Engineer: The site on our target, an HTH arsR-type domain-containing protein, is a helical surface of aromatic rings and leucines interspersed with charges. How does a binder cover the greasy parts while accommodating their polar neighbours?

The target sequence is: MATARLDATFAALADPTRRAILARLAQGEATVTELVAPFKLSQPAISKHLKVLEKAGLISRGRDAQKRPCRIAPEPLAEANEWLEKYRALWEANFERLDDLLEELKSAKKPKKG

The starting 82-residue minibinder is: SNFLARIVKRLISTASRILELAETPELKRALENFIRKYEKALRWAEGERDLVALLFAFARLLEEKQRDIDELDKPVKAQINQ

A model of the two together, with the target as the first chain:
Amino acid sequence: MATARLDATFAALADPTRRAILARLAQGEATVTELVAPFKLSQPAISKHLKVLEKAGLISRGRDAQKRPCRIAPEPLAEANEWLEKYRALWEANFERLDDLLEELKSAKKPKKG
Amino acid sequence: SNFLARIVKRLISTASRILELAETPELKRALENFIRKYEKALRWAEGERDLVALLFAFARLLEEKQRDIDELDKPVKAQINQ
């Protein structure tokens, strides 16, 4: 899987406004005009955030050339989730190793018959 | 609480139980250093609400955790073999 796309995803998500825009788009597509009011930002400021999201592949533009609605593109978020699941599994394995060290010490302290 | 804080609490809990069984100064010092590091990480994680910051810290701590646990292996084995 492309590391460059994952980096772009995390970089784009490292802004609370952009995360809020994505949350809104997860509920349905929206035009730039429809995004301006709830975020209390200027239209150029919203457009700048949308360019960052689009460059990262997190949103796409609809086919209505007049309205140009934005919609969430789920694939980069699914890839980030896949990455997180791999790290979760590795953390679980490392917990098992630390638990094994504890059990070795506990077993060594228990006297054996003979 | 957030996912990183839960993970770090589990590390500290298990390390503290190992410390209760530690008999050599080497193992005690290694575990005290381990616990101090991860208590600092826990306090940071409990104060952090930014999911992206938590994910970056999660990835970094995973790499550090593997090394930190590897460093406990020798003093544990040394105590068992004394």

Analyst: All structures and binding outcomes here are computed estimates, not measurements. Each mutant is compared with the template, the best design so far.

Engineer: Would you expect F to R at position 56 to help the binder engage?

Analyst: No, predicted engagement seems unaffected. This helix 3 residue trades packing against target F10 for a salt bridge to target D7, while binder K65 loses a hydrogen bond. The changes may cancel.

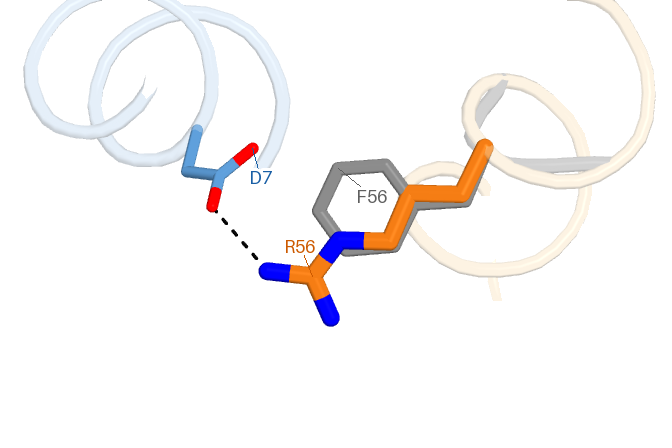
F to R at position 56, with the old side chain gray, the new one orange and target D7 blue. The close-ups each come from a single predicted structure, whose polar contacts are dashed; the text follows the consensus of the predictions, so the two can differ.

Engineer: Is L to M at position 11 favourable or unfavourable?

Analyst: Neither; it looks neutral in the prediction. Both similarly sized, nonpolar side chains reach from helix 1 to target W91 and F95.

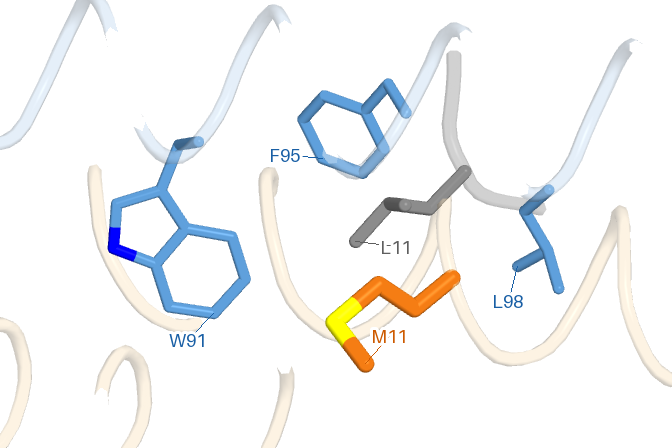
L to M at position 11, beside target W91, F95 and L98.

Engineer: Would adopting Q to Y at position 66 improve our hit?

Analyst: No, it's a predicted lateral change. On helix 3, glutamine grazes target N94 and R97; tyrosine rests against N94 without evident benefit.

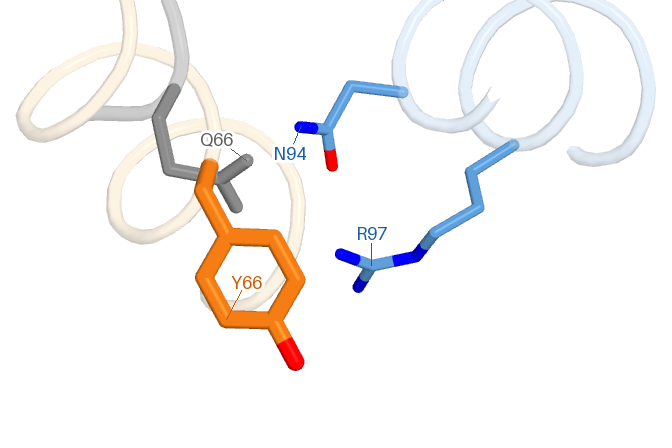
Q to Y at position 66, near target N94 and R97.

Engineer: What would you expect from V to L at position 52 with L to R at position 62?

Analyst: Expect weaker binding, likely. In the template's helix 3, V52 contacts target L13 and A14, and L62 contacts target Y87, L90 and W91. The mutant cannot be placed reliably. A charge among those hydrophobic groups could be costly, but either substitution may be responsible.

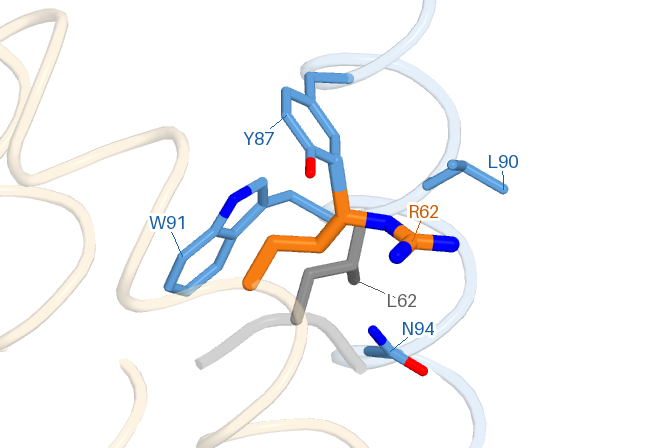
L to R at position 62, with target Y87, L90, W91 and N94.

Engineer: Should D to Y at position 50 help engagement?

Analyst: No, it is predicted to hinder it. The loop aspartate pairs with target R19, a salt bridge tyrosine cannot make. That loss may matter, although the mutant's placement is uncertain.

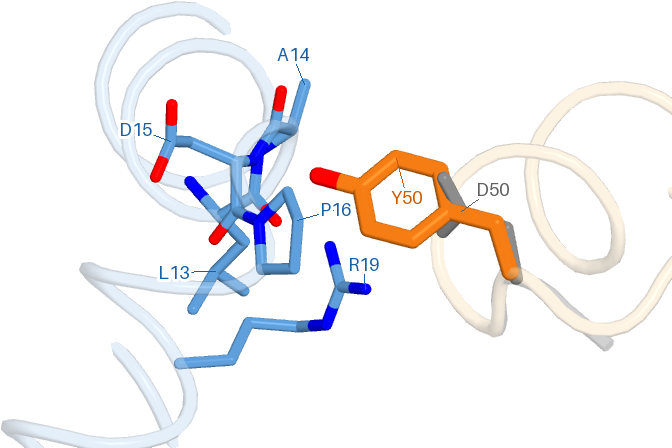
D to Y at position 50, overlaid on the earlier pose near target D15, P16 and R19.

Engineer: State whether F to K at position 56 is favourable or unfavourable.

Analyst: Neither; computed binding barely moves. Lysine gives up target F10 and finds no lasting partner, suggesting that this ring contact is dispensable.

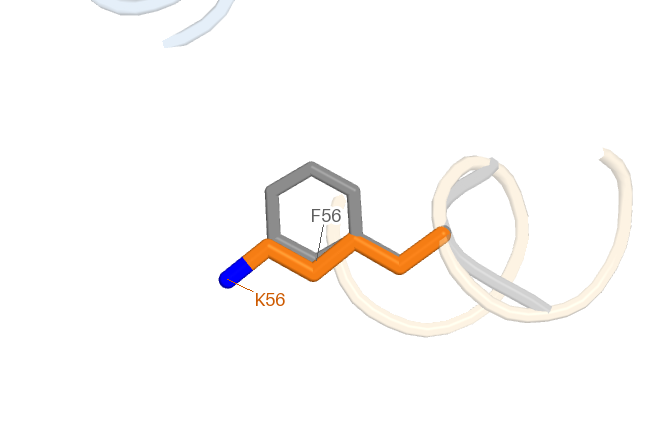
F to K at position 56, with no target residue close enough to draw.

Engineer: Would I to M at position 7 plus L to A at position 62 improve on the template?

Analyst: Yes, a large predicted improvement, and this mutant becomes the template. M7 on helix 1 retains target W91 and F95, while A62 retains target Y87, L90 and W91. Binder L4 gains target W91, binder L11 shifts from W91 to target L98, and binder F58 reaches target R88. Less bulk at 62 may let the helices settle better, but the substitutions' contributions aren't separated.

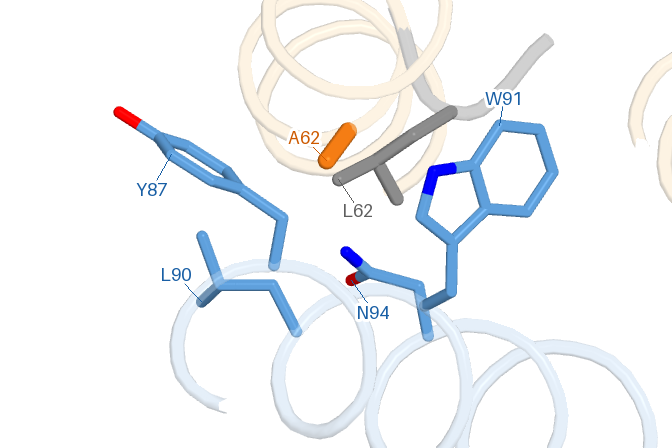
L to A at position 62, facing target Y87, L90, W91 and N94.

Engineer: What about A to W at position 59 with L to D at position 72?

Analyst: Expect much weaker binding. On helix 3, A59 nestles against target W83 and Y87, and L72 skims target L98 and L101. No dependable arrangement emerges for the mutant. Crowding by tryptophan, a charge beside leucines, or both could explain it.

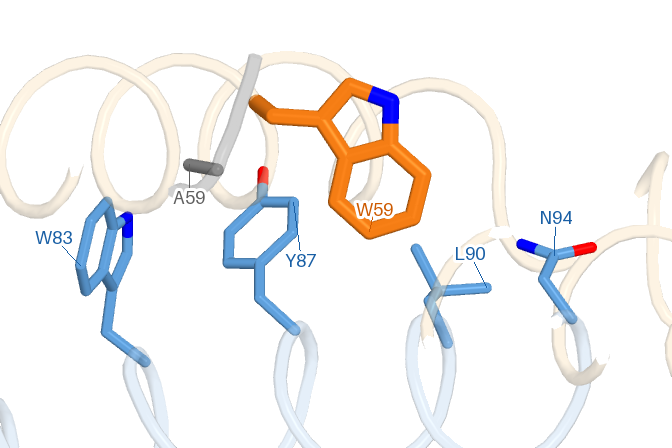
A to W at position 59, overlaid on the earlier pose near target W83 and Y87.

Engineer: Would you expect R to E at position 17 to help?

Analyst: No, modelled engagement seems unaffected. This helix 1 position keeps target L102 and sheds a like-charge approach to target K106. Contacts lost by binder F58 and K65 may offset that relief.

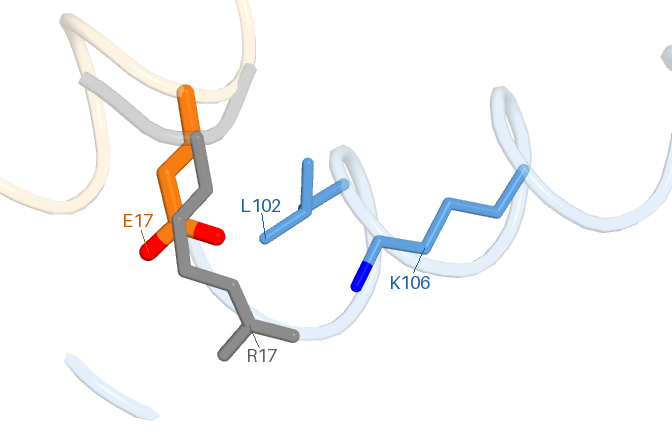
R to E at position 17, beside target L102 and K106.

Engineer: Is I to L at position 18 with D to I at position 70 favourable or unfavourable?

Analyst: Neither; the prediction is neutral. On helix 1, L18 adds target L101 and L105 to L98 and L102. On helix 3, position 70 forfeits its salt bridge to target R97, possibly cancelling a gain.

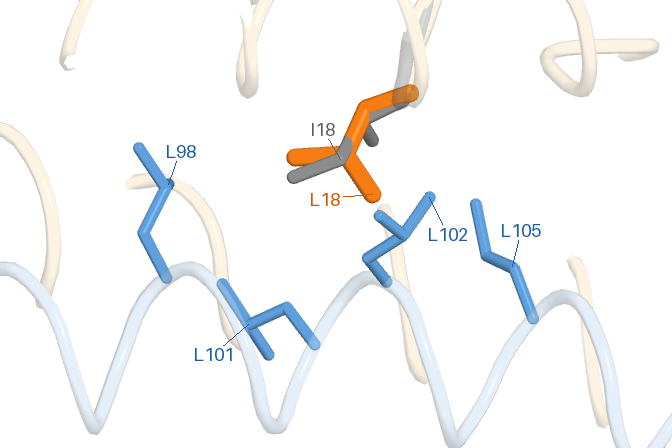
I to L at position 18, among target L98, L101, L102 and L105.

Engineer: Would swapping in L to Y at position 21 improve our hit?

Analyst: No, it's a sideways move in the prediction. Tyrosine on helix 1 keeps target L105, K106 and K109 and adds L102, but binder M7 loses target F95.

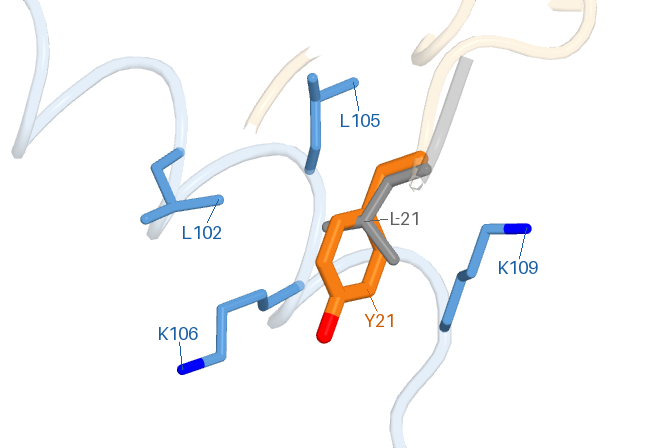
L to Y at position 21, with target L102, L105, K106 and K109.

Engineer: What would you expect from L to P at position 55 with L to V at position 61?

Analyst: Expect weaker binding, likely. Position 55 keeps target F10 and adds W83, position 61 keeps target W91, and binder A62 loses target Y87. These contacts explain little. Proline may distort helix 3, though valine could also contribute.

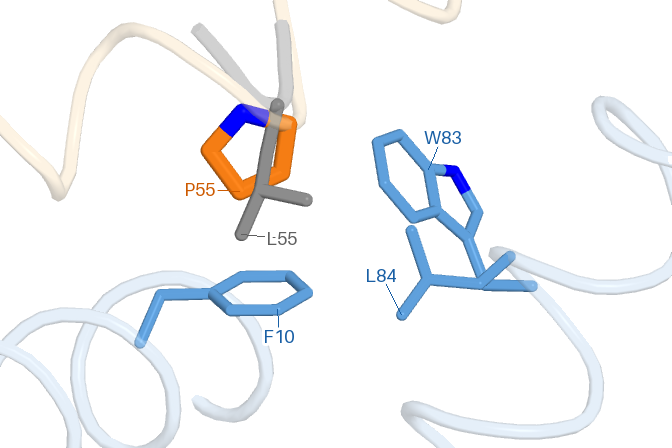
L to P at position 55, near target F10, W83 and L84.

Engineer: Should L to I at position 55 with V to H at position 76 help?

Analyst: No, computed engagement is about the same. I55 adds target W83 to F10. Further along helix 3, H76 keeps target L101 and L105, adds E104 and hydrogen-bonds to the L101 backbone, while binder I80 loses target A108. Extra contacts need not mean a better fit.

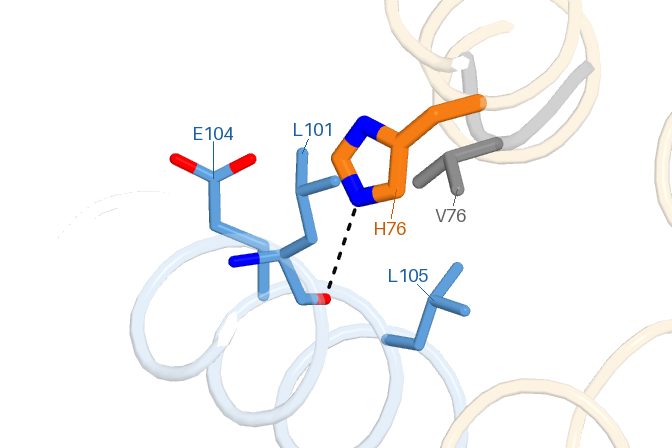
V to H at position 76, beside target L101, E104 and L105.

Engineer: On the current template, is F to R at position 56 favourable or unfavourable?

Analyst: Favourable, by prediction, and it is carried forward. Here phenylalanine leans on target W83. Arginine again bridges to target D7, but now binder F58 picks up W83 and binder V52 gains target A11. That compensation may explain why a previously neutral substitution helps.

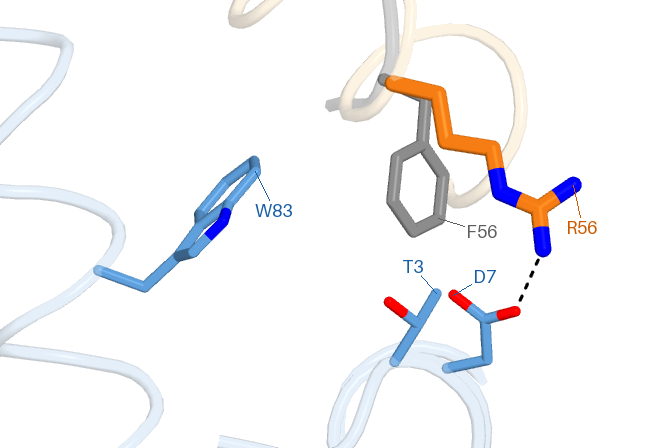
F to R at position 56, with target T3, D7 and W83.

Engineer: Would R to K at position 56 improve on that?

Analyst: No, it's a predicted lateral change, so arginine stays. Lysine also pairs with target D7, suggesting either positive charge serves in this setting.

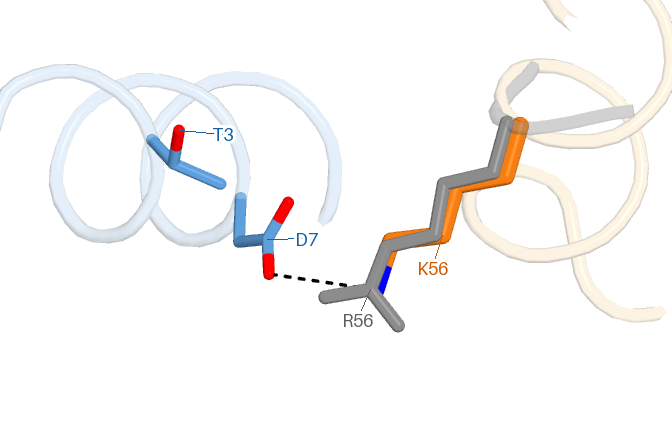
R to K at position 56, near target T3 and D7.

Engineer: What would you expect from K to A at position 65?

Analyst: Expect stronger binding, probably; this becomes the template. Lysine on helix 3 lies against target W91 and N94, whereas alanine only brushes N94. Binder L4 loses W91, but binder T14 gains a hydrogen bond to target D99, and binder Q66 and L72 meet target L90 and L101, respectively. Trimming the side chain may let these surfaces close together.

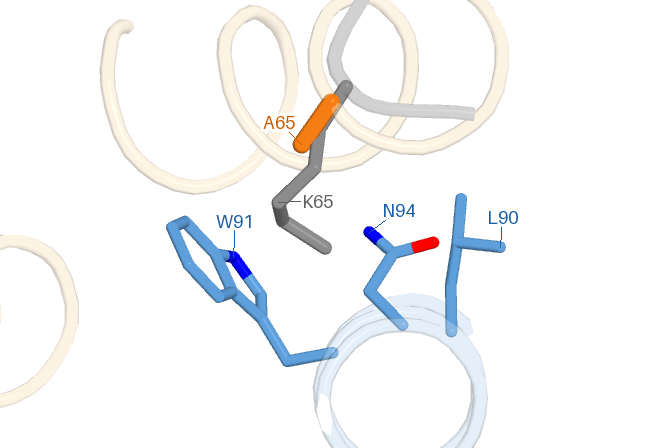
K to A at position 65, facing target L90, W91 and N94.

Engineer: Would you expect A to V at position 62 to help?

Analyst: No, it should hinder modelled engagement. Valine keeps target L90, W91 and N94 and adds Y87, yet binder M7 loses target F95, and binder T14 and F58 lose hydrogen bonds. Its branched bulk may prop the interface open, consistent with a preference for alanine here.

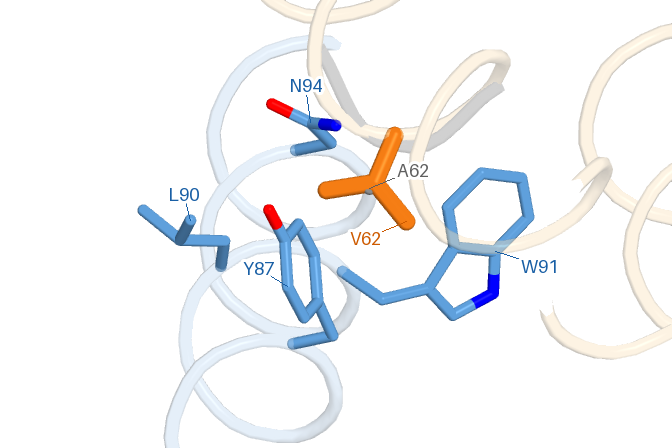
A to V at position 62, beside target Y87, L90, W91 and N94.

Engineer: Is L to F at position 11 with I to E at position 80 favourable or unfavourable?

Analyst: Neither; it is predicted to be neutral. F11 adds target N94 and L98 to W91 and F95. On helix 3, E80 abandons packing against target E104, L105 and A108 and puts a like charge near E104, while binder K77 loses its salt bridge there. Opposing effects may balance.

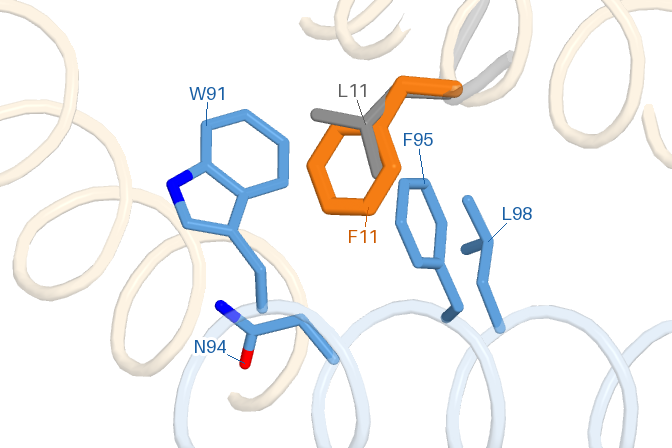
L to F at position 11, among target W91, N94, F95 and L98.

Engineer: Which design ranks best overall?

Analyst: The one combining I to M at position 7, F to R at position 56, L to A at position 62 and K to A at position 65. Its predicted binding is far better than the start's, with a confidently modelled interface.

Its sequence is: SNFLARMVKRLISTASRILELAETPELKRALENFIRKYEKALRWAEGERDLVALLRAFARLAEEAQRDIDELDKPVKAQINQ

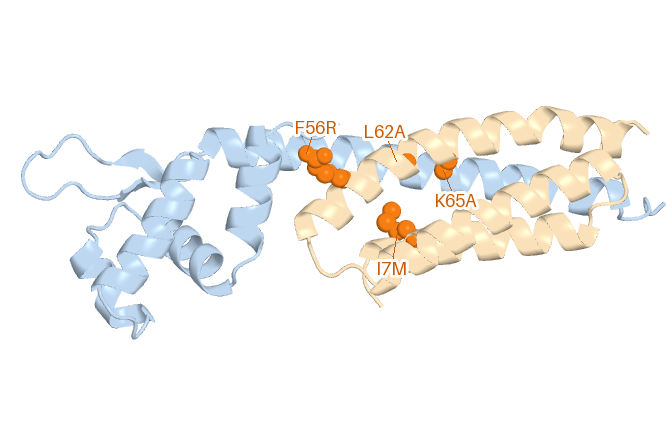
The final complex, with the target pale blue, the binder pale orange and side chains that differ from the start as orange spheres.

Engineer: What does this target want from a binder?

Analyst: The predictions favour nonpolar faces on helices 1 and 3. Binder M7, L11, F58 and L61 gather around target W91, binder V52 and L55 cover target F10, and binder I18, L21, V76 and I80 follow the target's leucines from L98 to L105. Complementary charges accompany them: arginine or lysine at 56 for target D7, and aspartates at 70 and 73 for target R97.

Where helix 3 passes target W91 and N94, the predictions favour alanine at 62 and 65. They argue against more bulk at 62 and tyrosine in place of binder D50. Arginine at 62, tryptophan at 59, aspartate at 72 and proline at 55 also look risky, though each appears only alongside another substitution.